TlpA family protein disulfide reductase, from Gammaproteobacteria, is the target.

Target sequence: MNRLLRPVVPMLLFACCVAQPVVAEPADFTLQDLSGKPVSLSDFRGRWVVVNFWASWCSPCVREIPELVTFQSNHPDVRVIGINFEEGSARDAAEFLRPFAVNFPNLKIGSMPLAPFEPLEGLPTTAIVDPDGEMVERYLGPMNAANLAATLARHADRSGGPE

Starting nanobody, numbered like the target by simple position along the chain: QVQLQESGGGLVQAGGSLRLSCTTSGLTFRGPTISWFRQAPGEEREFVGAIVTGMGRTDYADSVKGRFTISRDNAKNTFYLQMNSLKTEDTAVYYCAAKDSESIRFYGPPDYWGQGTQVTVSS

In silico complex, binder last:
């Protein structure tokens, strides 16, 4: 009885009790797109993701939208995701975006803060998420398509190779 | 241009409550930030609290947290500062303030100021 418990405990427990390196959990969220379909950040693992927080009242956000459209067109291997960061309906956000002919999904912010991205200090805010789901940068202010591309290239170089 | 008008100031006993109003023009309810500041005689203006208007997210100075609440009425273009459990130290001129829609940051120096309303808390 006691011998069966002891041989299993000492060696396997020491191996199991060596703490694994603490791995930060990958960023994730599930929000509704503007048609009400759920979209999760984890759906885009394996790709670089650009998460852009915006609101219709935010003048620099609105001026940035065409730059994001241009960026997405030039980088089909990257996923741009807009997050409409304001109260109001998904329908109102969709109608607001219609003249911009956006080529990337937009999601409606929920009632709960969106970790690790929030708290935001302002708008527009752009977060860069790597293919493993790690937020590697959060930038406050408008970006043009060229600056966004350069930012992604810099992070891709640090993560082990040119992209 | 943006105009801000405070109202609802007055004399109140310590432990009492008062609600200030800020009526805005030229701003949308979903615009940047509406904030409240106060200034006692001979003192610098101090931050009281703010609401990110499009999200309803609020932040407060430690000295008022749990006692003061900022809210809004979208239908009336009006923001409120509900002040509860008032102390004599809360005696000040209260200002509402707003940031311009070109502002990137939610917090920091406002772009527009109201004229202020006096709050006096008697012991």
């Amino acid at each position: 009885m006691n011998r069966l418990l002891r041989p299993v405990v000492p060696m396997l427990l020491f191996a199991c009790c060596v703490a694994q390196p603490v791995v930060a959990e990958p960023a994730d969220f599930t929000l509704q797109d503007l048609s009400g379909k759920p979209v999760s950040l984890s759906d885009f693992r394996g790709r670089w993701v650009v998460v852009n927080f915006w609101a219709s009242w935010c003048s620099p956000c609105v001026r940035e939208i065409p730059e994001l459209v241009t960026f997405q067109s030039n980088h089909p291997d990257v996923r741009v995701i807009g997050i409409n960061f304001e109260e109001g309906s998904a329908r109102d956000a969709a109608e607001f975006l219609r003249p911009f002919a956006v080529n990337f999904p937009n999601l409606k912010i929920g009632s709960m803060p969106l970790a690790p991205f929030e708290p935001l200090e302002g708008l527009p805010t752009t977060a860069i998420v790597d293919p493993d789901g790690e937020m590697v940068e959060r930038y406050l202010g408008p970006m043009n398509a060229a600056n966004l591309a350069a930012t992604l290239a810099r992070h891709a170089d640090r993560s082990g190779g040119p992209e | 241009q943006v105009q801000l008008q405070e109202s609802g100031g007055g004399l109140v006993q310590a432990g009492g409550s008062l609600r200030l109003s800020c009526t805005t023009s030229g701003l949308t309810f979903r615009g940047p930030t509406i904030s409240w500041f106060r200034q006692a005689p001979g003192e610098e203006r101090e931050f009281v609290g703010a609401i990110v208007t499009g999200m309803g997210r609020t932040d407060y100075a430690d000295s008022v947290k749990g006692r003061f609440t900022i809210s809004r009425d979208n239908a009336k273009n009006t923001f409120y500062l509900q002040m509860n459990s008032l102390k004599t130290e809360d005696t000040a001129v209260y200002y509402c303030a707003a940031k311009d829609s070109e502002s990137i940051r939610f917090y920091g120096p406002p772009d527009y100021w109201g004229q202020g309303t006096q709050v006096t808390v008697s012991s």

Every structure here is a computed model, and each effect on binding is a computer's estimate from scoring the modelled interface, not a laboratory measurement.

## M55F + S101M + E102R

What happens when the starting nanobody, the first reference, takes phenylalanine for M55 in CDR2, and methionine for S101 and arginine for E102 in CDR3?

Computed binding goes down sharply, so the reference stays as it is. There, M55 packs against target F85, E86 and I109, S101 hydrogen-bonds to target S59 through both backbone and side chain, and E102 forms a salt bridge with target R63. The candidate's pose is too uncertain to show what replaces these contacts. One likely problem is charge: E102R would set a positive side chain near the positive R63.

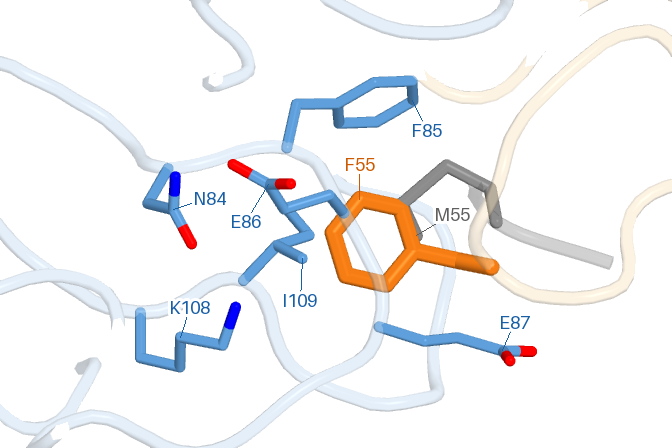
Close-up of M55F laid onto the earlier design's pose, with the old side chain gray, the new one orange and target residues including F85, E86 and I109 blue. In every panel, a dashed line is a polar contact in that particular model; only those that persist from model to model count as bonds in the text.

## T33V + M55V + I104V

What if valine replaces T33 in CDR1, M55 in CDR2 and I104 in CDR3?

This candidate is superior by the score and becomes the reference, carrying all three valines. V55 still packs on target F85 and E86 but gives up I109. V104 keeps its backbone hydrogen bond with L123 and its packing on L140, while losing G141 and P142. T33 had no steady contact, and neither does V33. Elsewhere, binder F29 now packs on W57, and the R57 side chain hydrogen-bonds to the backbone of S111 and M112. These gains may outweigh the lost packing, though the edits were not separated.

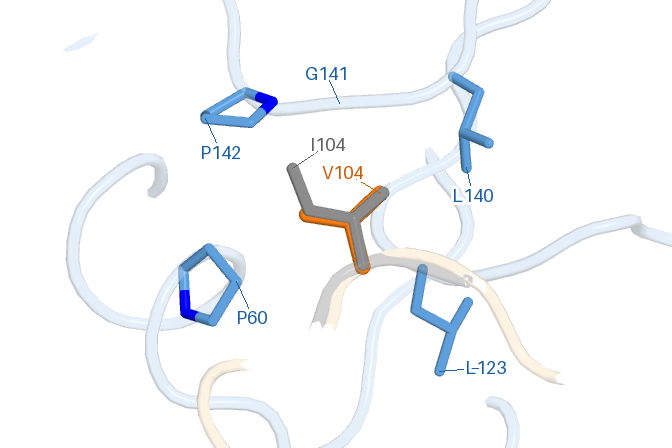
Close-up of I104V, with target residues P60, L123, L140, G141 and P142.

## V55F + S101M + E102R

Does phenylalanine at 55 fare differently now that it replaces valine, again alongside S101M and E102R in CDR3?

The candidate scores far below the reference, which is kept. V55 had rested on target F85 and E86, S101 had bonded to S59, and E102 had paired with R63; the model offers no dependable view of the new contacts. As before, placing arginine near R63 brings like charges together, which may contribute. The share owed to the larger, aromatic side chain at 55 cannot be isolated.

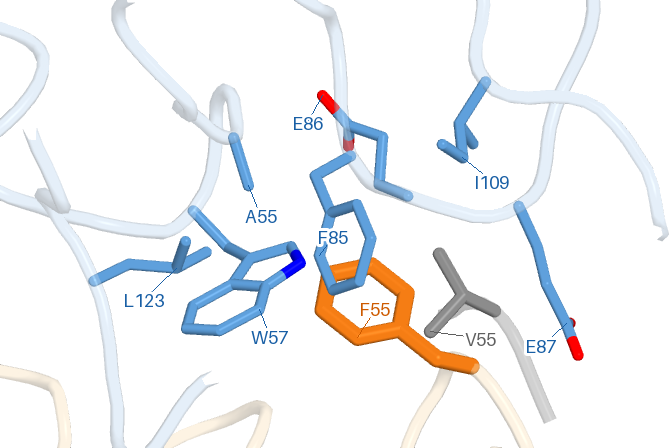
Close-up of V55F, with target residues including W57, F85, E86, E87 and I109.

## G54M + R57W + F106T

How does the reference respond to methionine at G54 and tryptophan at R57, both in CDR2, plus threonine at F106 in CDR3?

Predicted binding is greatly reduced, and none of the edits is carried forward. In the reference, the G54 backbone hydrogen-bonds with E87. The R57 side chain does the same with the backbone of G110, S111 and M112, and forms a salt bridge with E118. F106 packs across F85, L120, E121, G122 and L123, and its backbone bonds to E121. No reliable pose emerges for the candidate. Tryptophan has no positive charge to offer E118, a plausible part of the loss.

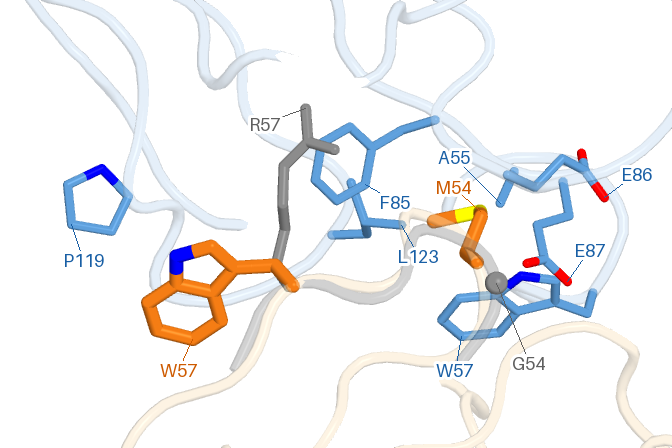
Close-up of R57W and G54M laid onto the earlier design's pose, with target residues including F85, E86, E87 and P119.

## F29Y + G54R + R57Y

Can tyrosine stand in for F29 in CDR1 and for R57 in CDR2, with arginine at G54?

By the score this candidate is far inferior, and the reference is unchanged. F29 had packed on target W57, G54 had held E87 through its backbone, and R57 had joined E118 and the backbone of the 110–112 loop. What the new side chains touch is unclear from the model. Tyrosine can hydrogen-bond but is neutral, so it cannot restore the R57 salt bridge; that may matter here.

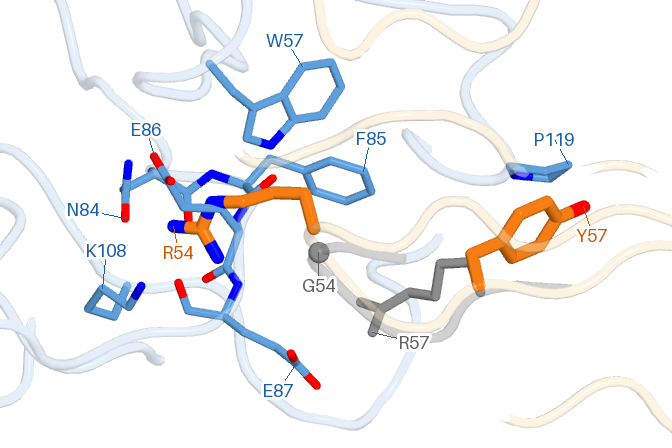
Close-up of R57Y and G54R laid onto the earlier design's pose, with target residues including W57, F85, E86, E87 and P119.

## F29W + V55A + F106L

What follows from tryptophan at F29 in CDR1, alanine at V55 in CDR2 and leucine at F106 in CDR3?

Computed binding falls by a large margin, leaving the reference in place. This time the new contacts are visible. W29 loses the steady packing F29 had on target W57. A55 keeps F85 but not E86. L106 still packs on L120, E121 and G122 and retains the backbone bond to E121, yet drops F85 and L123. Alanine and leucine are smaller than the residues they replace, so reduced nonpolar contact is a reasonable inference.

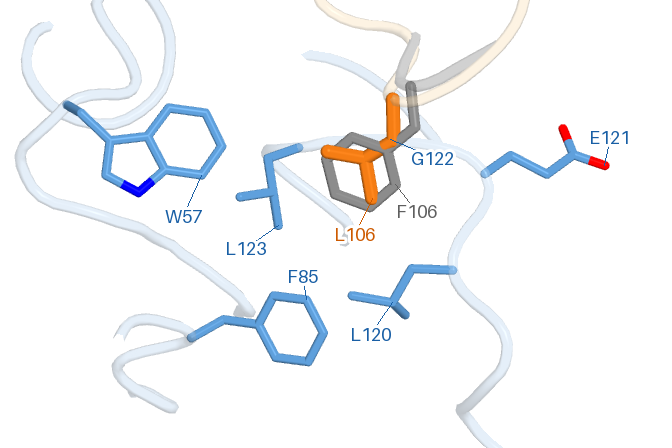
Close-up of F106L, with target residues W57, F85, L120, E121, G122 and L123.

## R30K + R57T + R105K

Three arginines are edited here: could lysine serve at R30 in CDR1 and R105 in CDR3, with threonine at R57 in CDR2?

The candidate ranks well below the reference by the score and is dropped. K30 packs on target W57, where R30 made only slight contact. T57, however, has no steady contact, losing both E118 and the loop backbone at G110, S111 and M112. K105 still packs on L140 but no longer forms the salt bridge with E121, and V55 loses E86. Threonine is short and uncharged, which probably explains the empty place at 57.

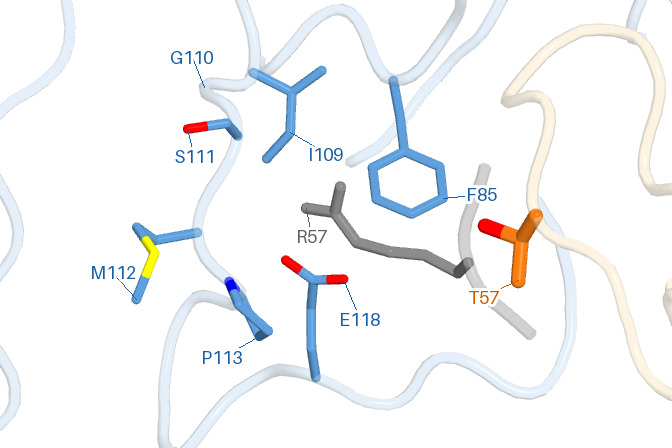
Close-up of R57T, with target residues including F85, G110, S111, M112 and E118.

## F29I + V55E + F106M

What is the effect of isoleucine at F29 in CDR1, glutamate at V55 in CDR2 and methionine at F106 in CDR3?

A steep drop in computed binding, so the reference stands. F29 had covered target W57, V55 had packed on F85 and E86, and F106 had spanned F85 and residues 120–123. The candidate's own contacts cannot be read with confidence. E55 would bring a negative charge toward the acidic E86, a likely source of repulsion, though the other two edits may also contribute.

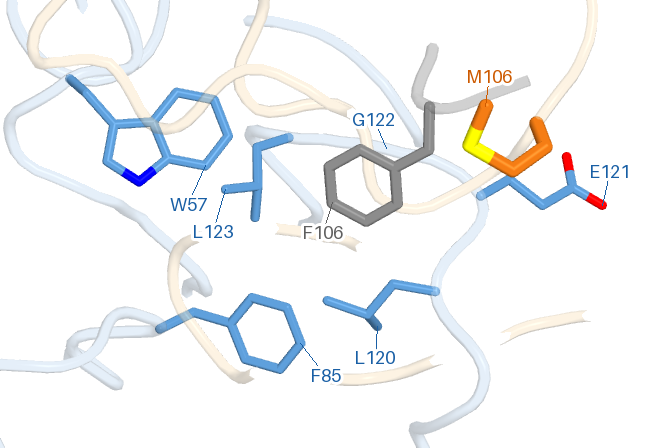
Close-up of F106M laid onto the earlier design's pose, with target residues W57, F85, L120, E121, G122 and L123.

## P32Y + S101P + P109N

And if P32 in CDR1 becomes tyrosine while, in CDR3, S101 becomes proline and P109 asparagine?

Predicted binding is improved, and the new reference carries Y32, P101 and N109 along with the earlier valines. The contacts do not explain why. P101 loses both hydrogen bonds that S101 made to target S59, and neither Y32 nor N109 gains a steady contact. Elsewhere, F29 stops packing on W57 and E102 loses its salt bridge with R63. The gain belongs to the trio, with its cause unresolved.

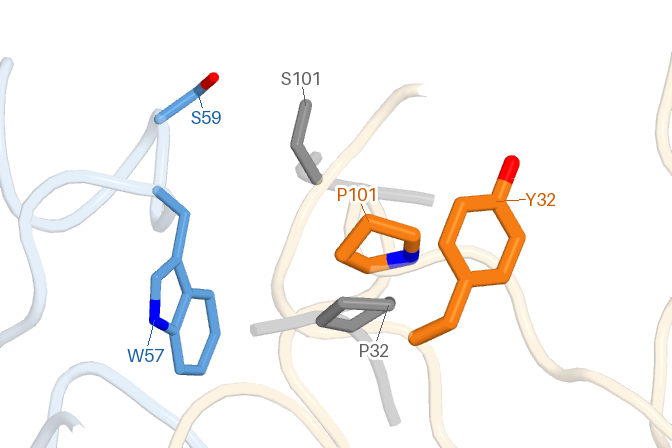
Close-up of S101P and P32Y, with target residues W57 and S59.

## G54Q + F106P + Y107F

How does the updated reference take glutamine at G54 in CDR2, with proline at F106 and phenylalanine at Y107 in CDR3?

It scores far above this candidate and is retained. G54 bonds to target E87 through its backbone, F106 packs on F85 and the 120–123 stretch, and Y107 only grazes L120 and E121. The model gives no trustworthy arrangement after the edits. Proline lacks the aromatic ring of F106, so it probably cannot cover the same nonpolar surface. Y107F is not tested alone.

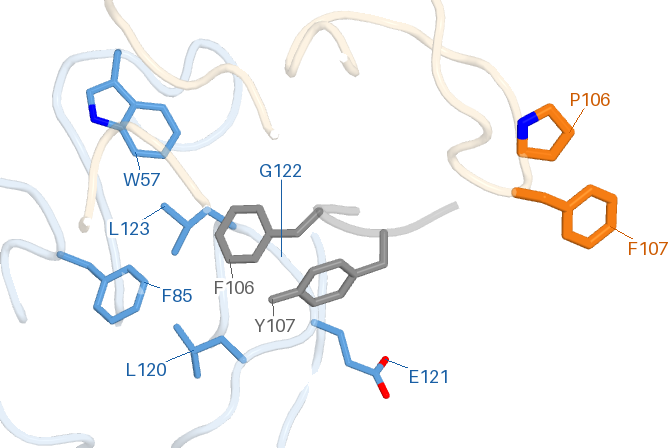
Close-up of F106P and Y107F laid onto the earlier design's pose, with target residues including F85, L120, E121, G122 and L123.

## V55M + F106Y + Y107G

Would tyrosine suit position 106 in CDR3, if Y107 beside it becomes glycine and V55 in CDR2 becomes methionine?

Predicted binding is much reduced, and the reference does not change. V55 had packed on target F85 and E86, F106 on F85 and residues 120–123, with Y107 making slight contact with L120 and E121. Their replacements have no well-defined positions. Tyrosine keeps the aromatic ring but adds a polar hydroxyl, which may fit poorly where F106 meets mostly nonpolar side chains. Losing the Y107 side chain could matter too.

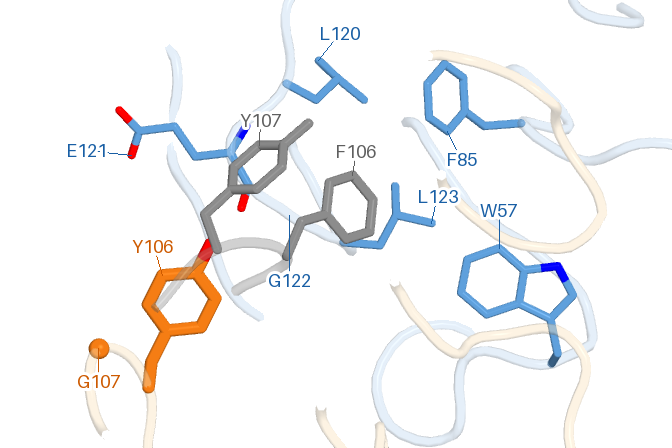
Close-up of F106Y and Y107G laid onto the earlier design's pose, with target residues including F85, L120, E121, G122 and L123.

## G31N + V55I + R105T

What do asparagine at G31 in CDR1, isoleucine at V55 in CDR2 and threonine at R105 in CDR3 do together?

They leave the candidate far inferior by the score, despite several added contacts, and the reference stays. N31 packs on target W57, and I55 keeps F85 and E86 while adding I109. Elsewhere, V52 reaches W57, and E102 packs on S59 and regains its salt bridge with R63. Against this, T105 makes only weak contact with E121, G122 and L140, where R105 had a salt bridge with E121 and packed on L140. Losing the positive charge opposite E121 is a plausible reason.

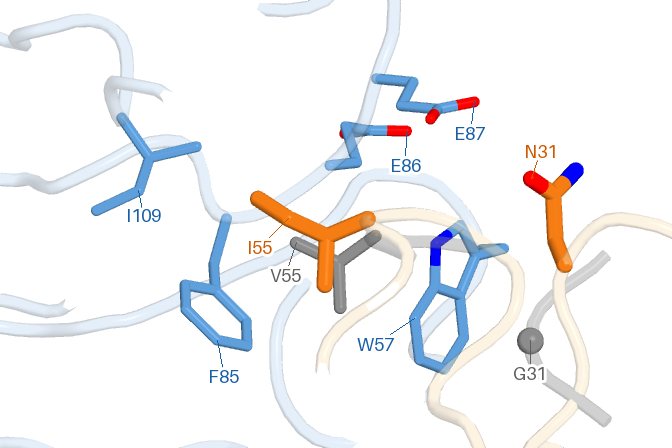
Close-up of V55I and G31N, with target residues W57, F85, E86, E87 and I109.

## R30L + R105I + F106I

Can nonpolar side chains take over at R30 in CDR1 (leucine) and at R105 and F106 in CDR3 (both isoleucine)?

Computed binding goes down heavily, and the reference is kept. In it, R30 packs on target W57 and pairs with E86, R105 pairs with E121 and packs on L140, and F106 packs on F85 and residues 120–123. The candidate's pose is not dependable. Leucine and isoleucine carry no charge, so the acidic E86 and E121 would both lose their partners, a likely part of the decline.

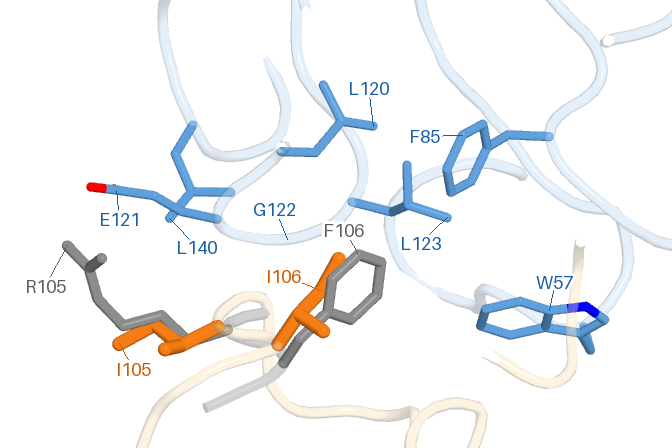
Close-up of F106I and R105I, with target residues including F85, L120, E121, L123 and L140.

## I34L + V52I + Y107F

What comes of three conservative edits: leucine at I34 in CDR1, isoleucine at V52 in CDR2 and phenylalanine at Y107 in CDR3?

The candidate scores above the reference and replaces it, adding L34, I52 and F107 to the edits already carried. Its contacts give no explanation. Position 34 has no steady target contact before or after, position 52 still only brushes W57, and position 107 still lies lightly against L120 and E121. Y107F also appeared in a much weaker candidate, with G54Q and F106P, so its effect cannot be judged apart from its companions.

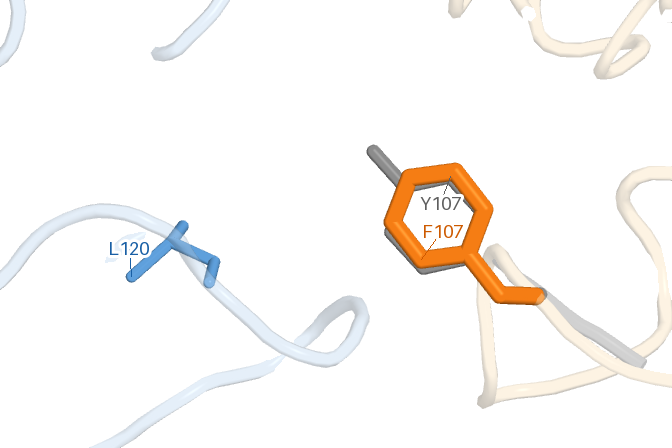
Close-up of Y107F, with target residue L120.

## R30Y + V55R + R57Y

If tyrosine replaces R30 in CDR1 and R57 in CDR2, can arginine at V55, also in CDR2, make up for it?

Not by the score, which falls far below the reference's; the reference remains. Yet R55 does take over the old role of R57, with a salt bridge to target E118 and hydrogen bonds to the backbone of G110, S111 and M112. Y57 packs on F85, P119 and L120 and hydrogen-bonds to E118 and the backbone of L120, while Y30 still packs on W57. The losses are V55's packing on E86 and G54's backbone bond with E87. Those may weigh in, but the contacts do not fully account for so large a drop.

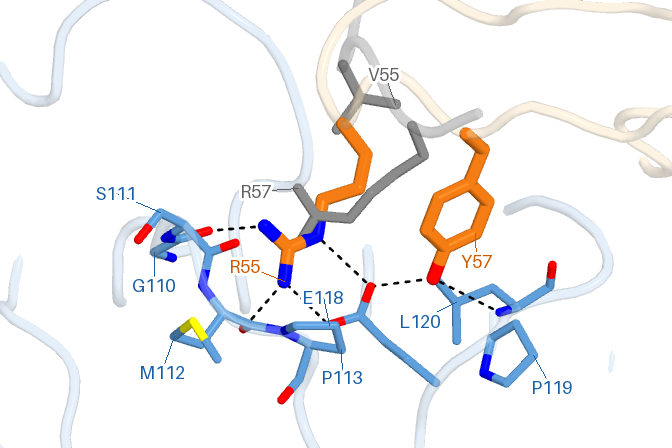
Close-up of R57Y and V55R, with target residues including G110, S111, M112, E118 and L120.

## R30I + V55A + R57Y

What if R57 again becomes tyrosine, now with isoleucine at R30 in CDR1 and alanine at V55 in CDR2?

The candidate is inferior by a wide margin, and the reference holds. R30 had packed on target W57, V55 on F85 and E86, and R57 on F85 while binding E118 and the loop backbone. No settled pose shows what the new residues do. Two positive charges are gone from a binder facing several acidic residues, which is a plausible contributor.

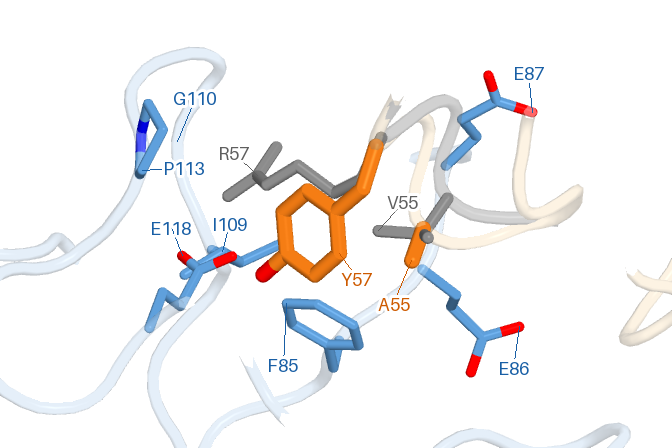
Close-up of R57Y and V55A laid onto the earlier design's pose, with target residues including F85, E86, I109, G110 and E118.

## G31L + R57E + F106Y

How does the score respond to leucine at G31 in CDR1, glutamate at R57 in CDR2 and tyrosine at F106 in CDR3?

With a severe fall, so nothing is carried forward. G31 had barely met target W57, R57 had paired with E118, and F106 had packed on F85 and residues 120–123. The new contacts are left undefined. R57E reverses the charge opposite E118, so repulsion would be expected in place of a salt bridge.

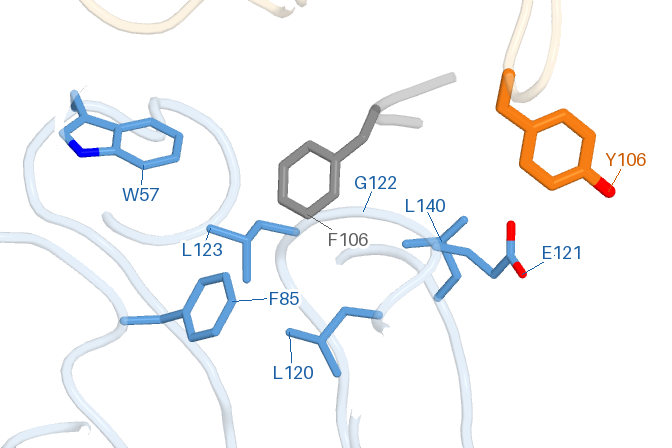
Close-up of F106Y laid onto the earlier design's pose, with target residues including F85, L120, E121, L123 and L140.

## R30P + R57K + R105Y

Is lysine an adequate substitute for R57 in CDR2, when R30 in CDR1 becomes proline and R105 in CDR3 becomes tyrosine?

Predicted binding is again strongly reduced, and the reference is unchanged. K57 keeps its packing on target F85 and its salt bridge with E118, but loses the hydrogen bonds to the backbone of G110, S111 and M112. Y105 packs on L140 without the salt bridge to E121. P30 still packs on W57, and V55 shifts from E86 to W57. The lost polar contacts probably count, with no way to divide the blame between 57 and 105.

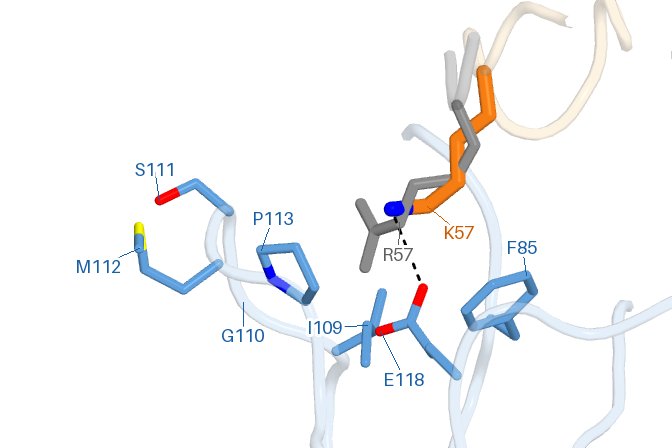
Close-up of R57K, with target residues including F85, G110, S111, M112 and E118.

## The final design

Which design stands at the end? It is the reference formed by I34L + V52I + Y107F, which also carries P32Y + S101P + P109N and T33V + M55V + I104V. Its computed binding is far above that of the starting nanobody.

Final sequence: QVQLQESGGGLVQAGGSLRLSCTTSGLTFRGYVLSWFRQAPGEEREFVGAIITGVGRTDYADSVKGRFTISRDNAKNTFYLQMNSLKTEDTAVYYCAAKDPESVRFFGNPDYWGQGTQVTVSS

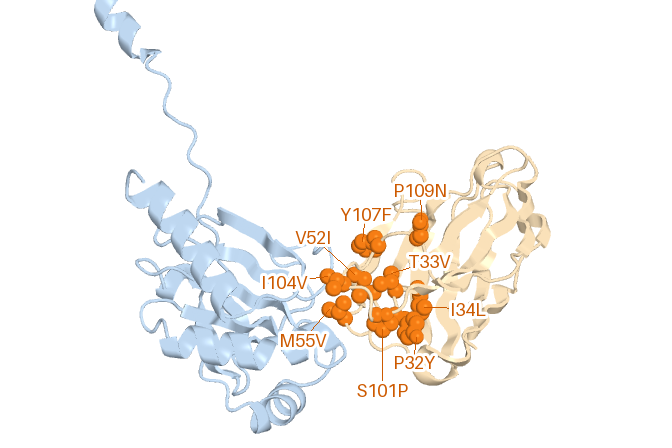
The whole final complex, with the target pale blue, the binder pale orange and the side chains that differ from the start shown as orange spheres.

## What this target wants

Which positions carry the modelled interface, and what does each need? The predictions favor arginine at 57, where its side chain meets both E118 and the backbone of G110, S111 and M112. Tryptophan, tyrosine, threonine, glutamate and even lysine all appeared only in much weaker candidates. They also favor arginine at 105, pairing with E121 and packing on L140; lysine, threonine, isoleucine and tyrosine fared no better there.

Position 106 calls for phenylalanine, both aromatic and nonpolar, against F85 and residues 120–123. None of the replacements tried, including leucine and tyrosine, came with a gain. At 55, valine against F85 and E86 is the best supported choice, and at 104 valine keeps the contacts with L123 and L140. Glycine at 54 keeps a backbone bond with E87, and every larger residue tried there came in a weaker candidate.

What should be avoided? Above all, negative charge facing E86 or E118, positive charge near R63, and the loss of the arginines that answer E118 and E121. These lessons keep some doubt, because every edit was tested in company. The helpful changes at 32, 33, 34, 52, 101, 107 and 109 are supported only as groups, and extra contacts alone did not guarantee a better score.